The target is a DsbA-like protein from Cetobacterium.

Target sequence: MKISIILDFVCPYCYVGEKILEKALKEKNLKPEFRFFPYELSPEPKPQPIVNEASKEYFEKNIVNWAKQENIEVNFPTISPKPRTALAFEGIYIAEKYDKGIEYVRAVLEAYWLHNKDIGNVEILIEIADNLLIPKFEFADALLSGKFKEAHQKLNAEVSEFDFDVVPTFYIDDTQLETFPRTTEKWLELLK

Starting binder sequence: VDFLDDLAFGDTKNYSEEERIAIADALETLDEEGLVALLRSLLASGKVSPRMRRKIEAYLAER

Structure prediction before any mutation:
């Protein structure tokens, strides 16, 4: 079974939605193959969103209540403006080389949504990779040299042309789900 | 109704964060008549994805 995800790391729905999927996969004892399709919410040169009282109120009203209902911890990130995510996406290429793709994606989401880390900062991303036993100097060299920059930009542009309406968007075995599941119960129904 | 969750409660393609917050706030407070008006306005904007357009059109056709 393959699960594909259109995501951005600064998307709270991607963090909570992936955590719900992780819970359902553990309950079913399933270990799917993962594929990641980047969709940067604020790609260069688009201005990065400012974190302010309106964004905090929105988060508390909509994200915190949903996460709480699903027993998922999430914290409001205070890094302003919101980080660029291109470097975090470039890191997937190295993480996948070492069969650590989903672990790396989860760790980056957690660094931002639980630990208030600036995931646009290459030093933070290197620390994440090092903690996952991804070769630290290969990871650092790839990000600092831009080894995967053009590959990421090409994929992100291709994903922008996909027929989807929201992030996150999920596929099971190349079949796009009509909406992304918001409960563990819904995921358990979809996973056979 | 599931697509209304995506519209209110997801990072909608082609919309800024400020626009998504405004749409979510409107969806929380609108009655049925206001919802229909909002959805027609979104169709007229030309910003919704082809997939979201089809979902909105199907919803409005049932009304």
């Amino acid at each position: 079974m393959k699960i594909s995800i259109i995501l951005d790391f600064v998307c709270p729905y991607c963090y909570v939605g992936e955590k719900i999927l992780e819970k359902a996969l553990k309950e079913k004892n399933l270990k799917p193959e993962f594929r990641f399709f980047p969709y940067e919410l604020s790609p260069e040169p688009k201005p990065q969103p400012i974190v302010n009282e309106a964004s905090k109120e929105y988060f508390e009203k909509n994200i915190v209540n949903w996460a709480k209902q699903e027993n998922i911890e999430v914290n409001f990130p205070t890094i302003s403006p919101k980080p660029r995510t291109a470097l975090a996406f470039e890191g997937i290429y190295i993480a996948e080389k070492y069969d650590k793709g989903i672990e790396y994606v989860r760790a980056v989401l957690e660094a931002y949504w639980l630990h208030n880390k600036d995931i646009g900062n290459v030093e933070i991303l290197i620390e994440i990779a090092d903690n996952l036993l991804i070769p630290k100097f290969e990871f650092a060299d790839a990000l600092l040299s831009g080894k995967f920059k053009e590959a990421h930009q090409k994929l992100n542009a291709e994903v922008s042309e996909f027929d989807f309406d929201v992030v996150p968007t999920f596929y099971i075995d190349d079949t796009q789900l009509e909406t992304f599941p918001r409960t563990t119960e819904k995921w358990l129904e979809l996973l056979k | 109704v599931d697509f209304l969750d995506d519209l209110a409660f997801g990072d909608t393609k082609n919309y800024s964060e400020e626009e998504r917050i405004a749409i979510a706030d409107a969806l929380e407070t609108l009655d049925e008549e206001g919802l229909v008006a909002l959805l027609r306005s979104l169709l007229a904007s030309g910003k919704v994805s082809p997939r979201m357009r089809r979902k909105i059109e199907a919803y409005l056709a049932e009304r």

All structures and outcomes here are computed, not measured, with each effect judged by comparing modelled interfaces.

What happens when the binder's second helix takes two aromatic side chains, R20W and I21F?

Prediction: This design is predicted to bind more weakly than its parent, the starting binder. Binder R20 has no stable contact to lose, while I21 rests against target Y58. The larger rings may fit poorly here, but the new complex is too uncertain to show why. Both edits are dropped.

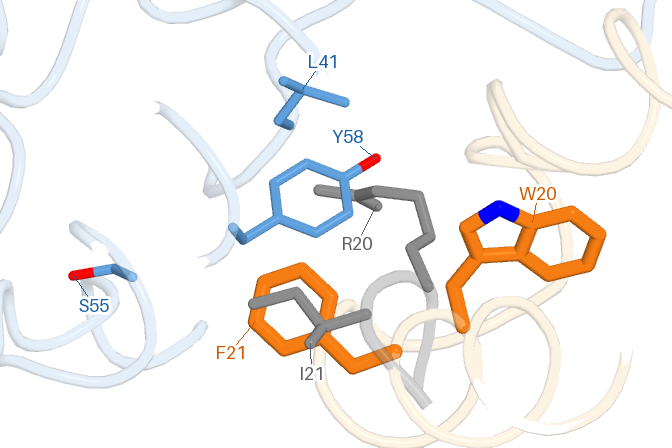
Binder edits I21F and R20W near target L41, S55 and Y58, with old side chains in gray, new ones in orange and target residues in blue. Each close-up shows one of several predicted models, with close polar atoms joined by dashes; only those that persist from model to model count as bonds in the text.

What about F9N, in the binder's loop after the first helix, together with E28A in the second helix?

Prediction: Binding is predicted to be tighter. Binder F9 lies against target N62, and the smaller, polar N9 keeps its backbone hydrogen bond to target R182. E28A removes a salt bridge to target K61, while binder E17 gains contact with target P49. Asparagine may suit the polar surroundings better than a ring, though neither edit is tested alone. This design becomes the parent.

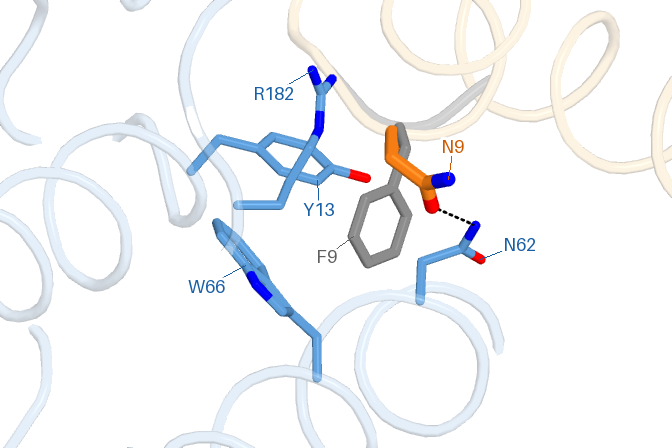
Binder edit F9N with target Y13, N62, W66 and R182.

How does the binder respond to D5E in its first helix and Y15F in the loop?

Prediction: It is predicted to bind more tightly. Binder D5 makes a backbone hydrogen bond to target R182, whereas E5 lies along that arginine and forms a salt bridge. The extra methylene plausibly brings the acid within reach. Binder position 15 has no lasting target contact with either ring. Both edits are carried forward.

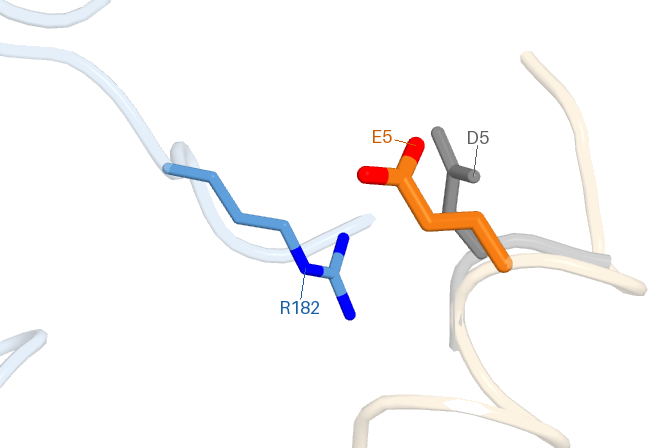
Binder edit D5E beside target R182.

Suppose the binder takes E17G in the second helix, S49T just before the fourth, and P50A and R51A within the fourth. What follows?

Prediction: Much weaker binding is predicted. Binder G17 loses the salt bridge to target K82, and T49 still hydrogen-bonds to target D165 but no longer to the F164 backbone. Binder position 50 only grazes target D163 either way. Binder A51 keeps a backbone hydrogen bond to D163 but gives up arginine's salt bridges to target D165 and E178 and its hydrogen bond to Q176. Losing polar contacts at separate sites probably adds up, and the parent stays.

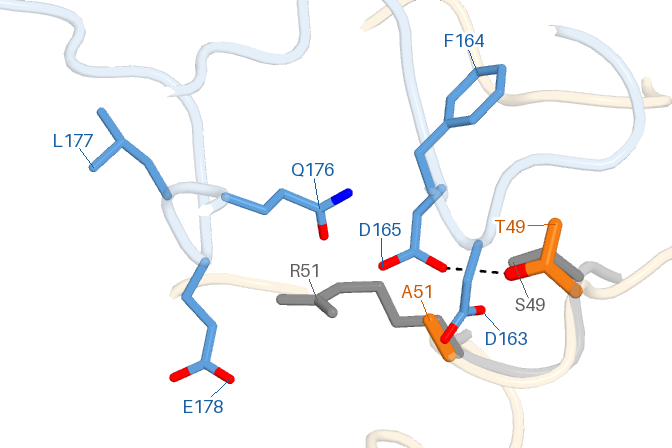
Binder edits R51A and S49T near target D163, F164, D165, Q176 and E178.

What if D2L in the binder's first helix and T12S in the loop accompany R51T and M52Q in the fourth helix?

Prediction: The design is predicted to bind much more weakly. Binder positions 2 and 12 remain at the fringe of the interface. Binder T51 hydrogen-bonds to target D163 but seems too short to reach Q176, and Q52 still touches target D165 without the backbone hydrogen bond of M52. Binder E5 also loses its salt bridge to target R182. A few new contacts elsewhere apparently fail to compensate, and the edits are discarded.

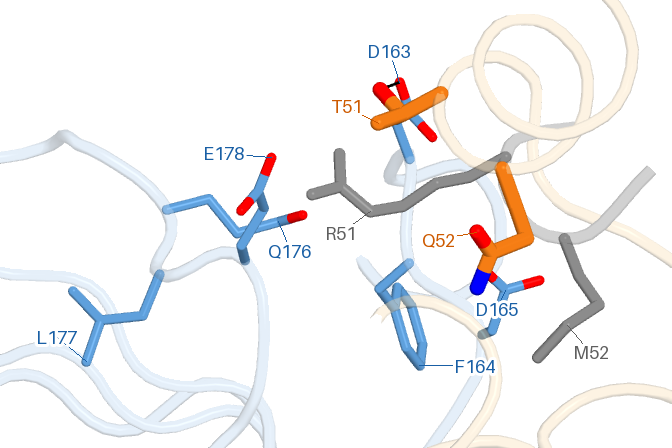
Binder edits R51T and M52Q near target D163, D165, Q176 and E178.

What do A8G, at the end of the binder's first helix, and D11N, in the loop, do together?

Prediction: They are predicted to weaken binding greatly. Binder D11 sits against target C11, Y13, L41 and V167, pairing backbone to backbone with V167. Binder N11 keeps that pairing but loses Y13. Binder G8 lacks alanine's backbone hydrogen bond to target N62, and neighbouring N9 loses its bonds to target N62 and R182. Glycine's flexibility may loosen this stretch, though the lost charge could also matter. The parent is unchanged.

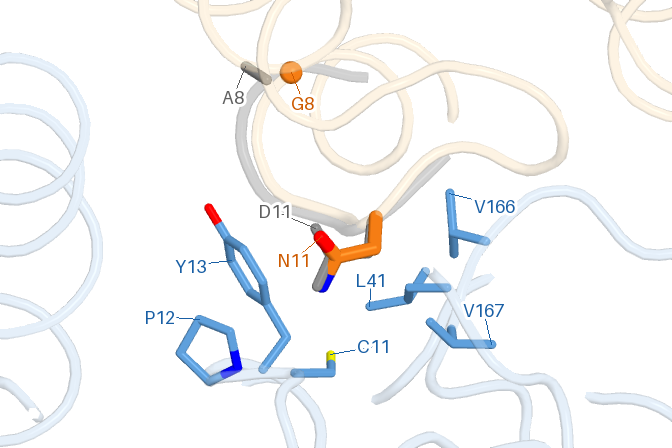
Binder edits D11N and A8G with target C11, Y13, L41 and V167.

At the start of the binder's fourth helix, what comes of S49N and R51K?

Prediction: The binder is predicted to bind far more weakly. In the parent, S49 hydrogen-bonds to target D165 and the F164 backbone, and R51 reaches target D165, Q176 and E178. Lysine keeps the charge but lacks arginine's broad hydrogen-bonding group, and asparagine is bulkier than serine. Either could matter, but the binder cannot be placed reliably enough to tell. Neither edit is kept.

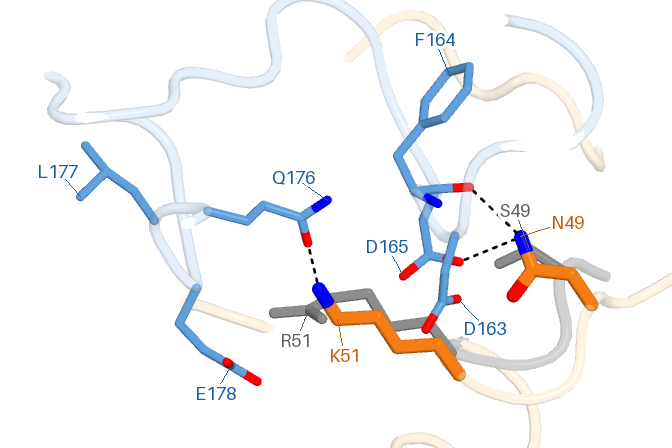
Binder edits R51K and S49N near target D163, F164, D165, Q176 and E178.

How about D11E in the binder's loop, paired with M52A in the fourth helix?

Prediction: A large loss of binding is predicted, and the parent stands. Binder D11 nestles beside target C11, Y13 and L41, where a longer acid may not fit. Binder M52 lies against target D165, and alanine would offer less surface there. These remain guesses, since no trustworthy arrangement of the new complex emerges.

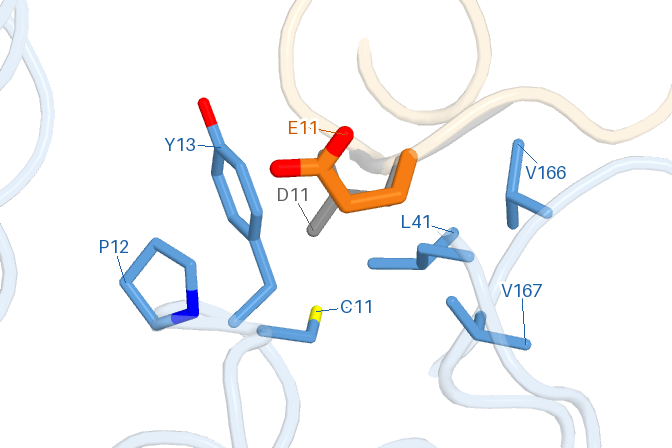
Binder edit D11E with target C11, P12, Y13, L41 and V167.

What happens with E5K and D6S in the binder's first helix, plus N9R and D11N in the loop?

Prediction: This combination is predicted to bind much more weakly. Binder E5 and D6 each form a salt bridge with target R182, and K5 and S6 form none. Binder R9 brings a positive charge close to that same arginine, in place of asparagine's hydrogen bonds. Binder N11 again keeps its backbone pairing with target V167 and loses Y13. Turning an acidic patch basic beside R182 is a likely cause, and the design is set aside.

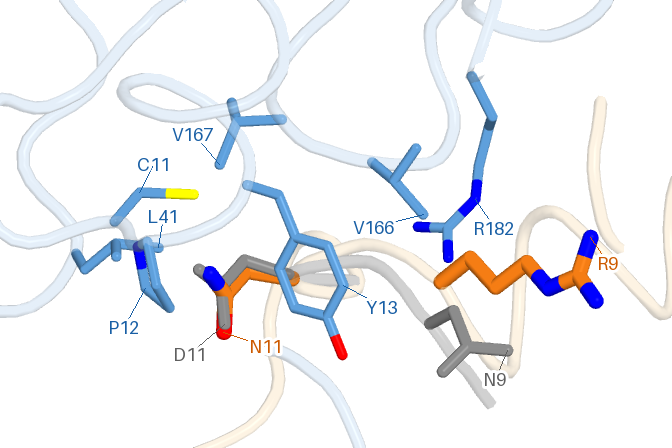
Binder edits D11N and N9R with target C11, Y13, L41, V167 and R182.

What is the effect of two edits in the binder's loop, T12P and S16D?

Prediction: Binding is predicted to stay about the same. Binder T12 only brushes target D165 and V166, and proline settles against V166 with no evident benefit. Binder position 16 makes no consistent contact as serine or aspartate. Both positions appear tolerant, and the parent is retained.

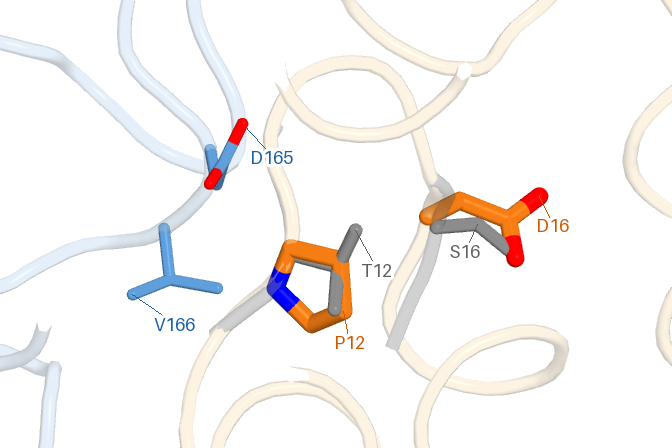
Binder edits T12P and S16D, with target D165 and V166.

How does the binder fare with K13F in the loop and I21M in the second helix?

Prediction: It is predicted to bind far more weakly. Binder K13 lies along target Y39 and F164, hydrogen-bonds to the backbones of S160 and F162, and pairs its own backbone with that of D165. Phenylalanine keeps the aromatic neighbours but loses all those hydrogen bonds. Binder M21 extends from target Y58 to E57 and K61. The lost bonds are the likelier cause, suggesting that lysine's amine matters as well as its hydrocarbon stem. Both edits are left behind.

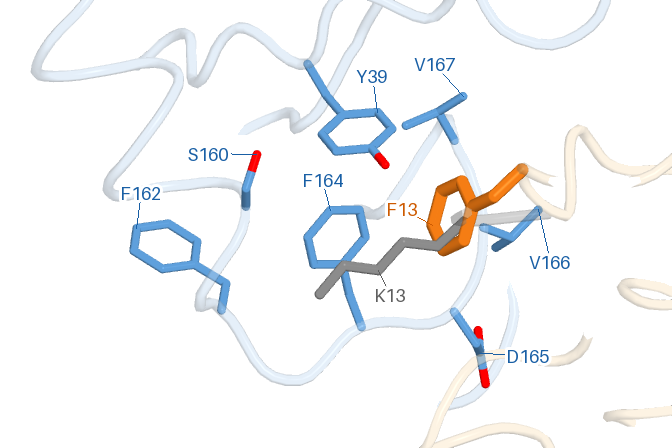
Binder edit K13F with target Y39, S160, F162, F164 and D165.

What results from S16D in the binder's loop, S41A and S45T in the third helix, and R51Q in the fourth?

Prediction: The design is predicted to bind more tightly. Binder D16 only skims target K46, and positions 41 and 45 make no regular target contact. Binder Q51 gives up arginine's salt bridges but keeps the hydrogen bond to target Q176 and adds one to the D163 backbone, while binder P50 closes onto D163. A well-placed amide may serve better than a charge here, although the credit cannot be assigned to one edit. All four pass into the new parent.

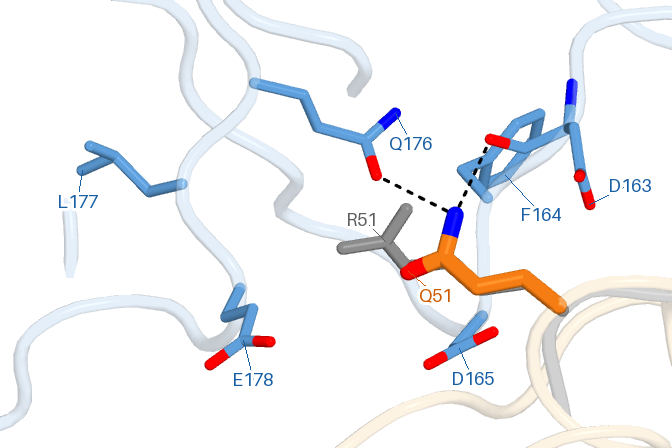
Binder edit R51Q near target D163, D165, Q176 and E178.

What if the binder takes hydrophobic side chains through E5W and D6L in the first helix, N9L in the loop and E17I in the second helix?

Prediction: Binding is predicted to be much weaker. In the parent, E5 and D6 pair with target R182, N9 hydrogen-bonds to target N62, and E17 pairs with target K82. None of the new side chains can make those polar interactions, which may explain the result, though the modelled complex is too doubtful to inspect. The parent remains.

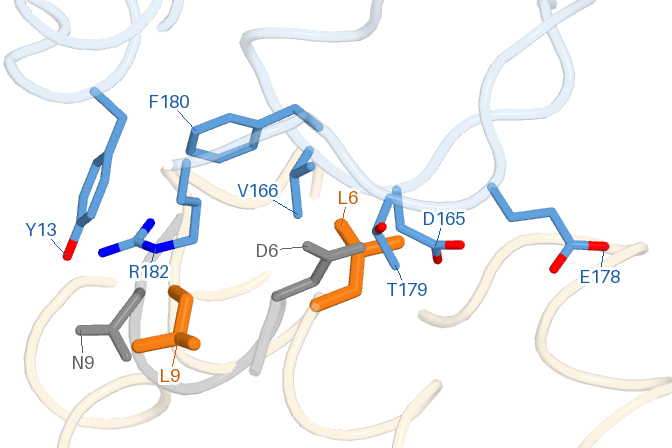
Binder edits D6L and N9L near target Y13, V166, T179 and R182.

And what of A8V and N9H, where the binder's first helix meets the loop, with E17Q and I21M in the second helix?

Prediction: These edits are predicted to make binding far weaker. Binder V8 and H9 both lose hydrogen bonds to target N62, though H9 keeps the backbone bond to R182. Neutral binder Q17 gives up the salt bridge to target K82 and touches Y58 instead, while M21 meets Y58 as isoleucine does. The lost polar links probably contribute, and nothing is carried forward.

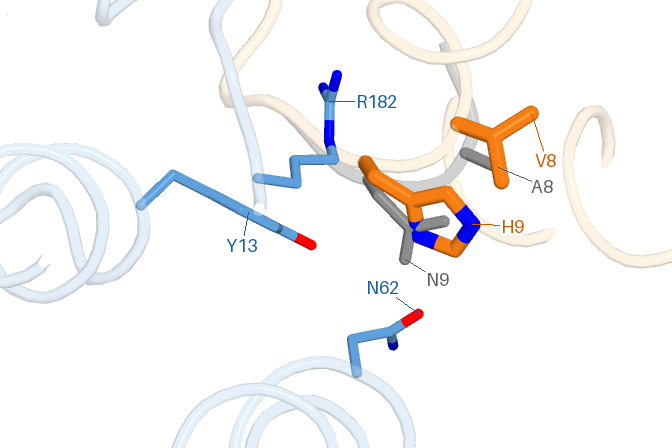
Binder edits N9H and A8V with target Y13, N62 and R182.

What follows from G10A and D11Y in the binder's loop, with Q51R and K55R in the fourth helix?

Prediction: The binder is predicted to bind more weakly. Its A10 presses against target V166 and F180, which glycine hardly reaches, and Y11 adds contact with target P12 while still pairing with V167. Binder R51 gains a salt bridge to target D165 but loses Q176, and R55 keeps lysine's bridge to D165. Binder A8 and S49 lose hydrogen bonds, so the added bulk may shift the fit. The parent is kept.

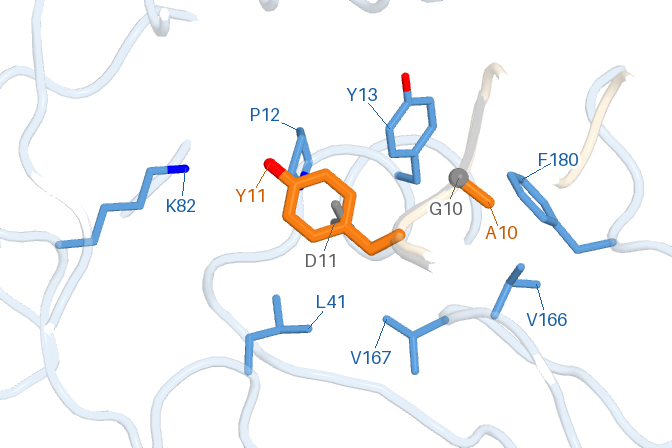
Binder edits D11Y and G10A with target P12, Y13, L41, V166, V167 and F180.

How does the interface respond to binder edits E5W in the first helix, D11W in the loop, E17W in the second helix and S49R before the fourth?

Prediction: Far weaker binding is predicted. The tryptophans remove the acids that pair with target R182 and K82, and the compact aspartate beside target C11. Arginine replaces the small serine that bonds to target F164 and D165. Crowding and lost charge pairs are both plausible, but the binder's position is too uncertain to say. The edits are not adopted.

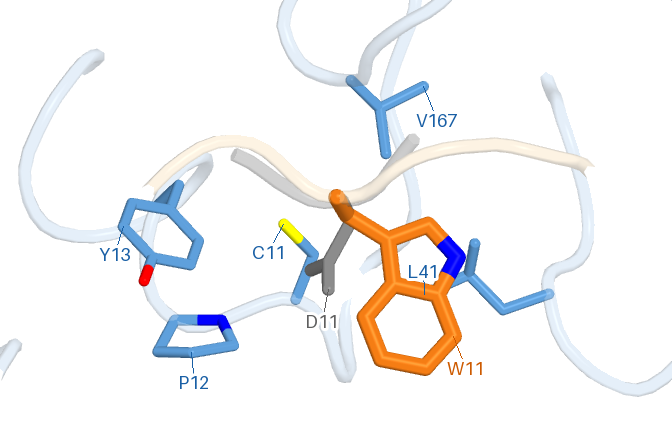
Binder edit D11W with target C11, P12, Y13, L41 and V167.

What happens if E5D in the binder's first helix and Q51R in the fourth restore the starting residues?

Prediction: The design is predicted to bind more weakly. The shorter binder D5 loses the salt bridge to target R182. Binder R51 regains bridges to target D165 and E178, and K55 also pairs with E178, but binder P50 loses contact with target D163 and D6 loses its hydrogen bond to target T179. The added salt bridges apparently do not offset these losses, though the two edits cannot be separated. The parent stands.

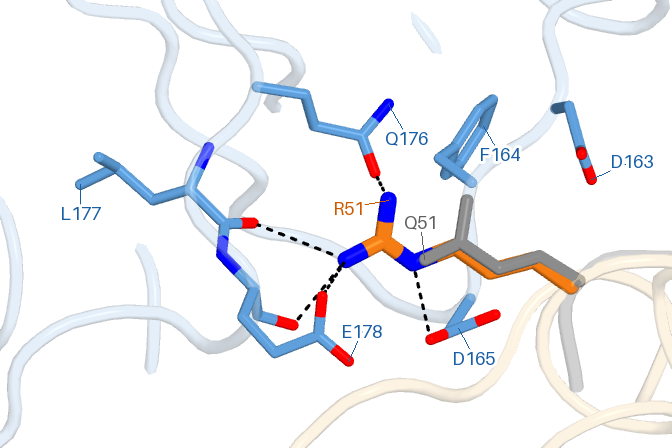
Binder edit Q51R near target D163, D165, Q176 and E178.

The best design overall is that parent, which carries D5E, F9N, Y15F, S16D, E28A, S41A, S45T and R51Q. It is predicted to bind far more tightly than the starting binder, and its interface is modelled with confidence.

Final binder sequence: VDFLEDLANGDTKNFDEEERIAIADALATLDEEGLVALLRALLATGKVSPQMRRKIEAYLAER

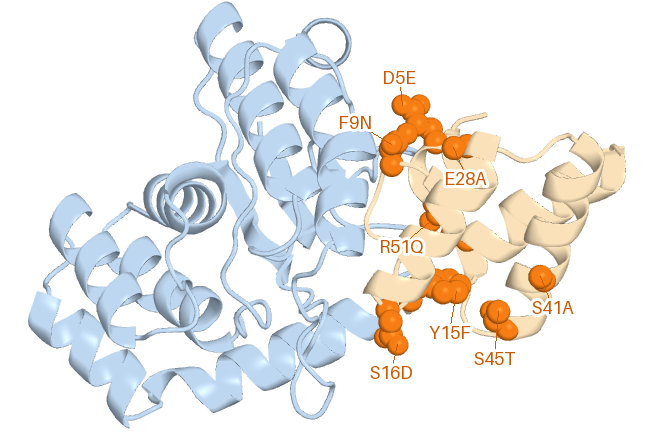
The whole final complex, with the target in pale blue, the binder in pale orange and side chains that differ from the start as orange spheres.

What, then, does this target want from a binder? The predictions favor a loop that pairs its backbone with target D165 and V167. In that loop, a compact aspartate at binder position 11 sits beside target C11 and Y13, and a lysine at 13 lies along target Y39 and F164 to reach the S160 and F162 backbones. They favor acids at binder positions 5 and 6 for target R182, with glutamate's length at 5, and another at 17 for target K82. Binder A8 and N9 supply hydrogen bonds to target N62, and I21 offers a moderate hydrophobic surface to target Y58.

Around target D163, D165 and Q176, the predictions favor a small hydroxyl at binder position 49, a glutamine at 51 and a methionine at 52, with R54 and K55 providing positive charge. They disfavor positive charge near target R182, hydrophobic replacements for the polar contacts, and added bulk at binder positions 10 and 11. Because every design combines edits, each of these single-position preferences remains an inference.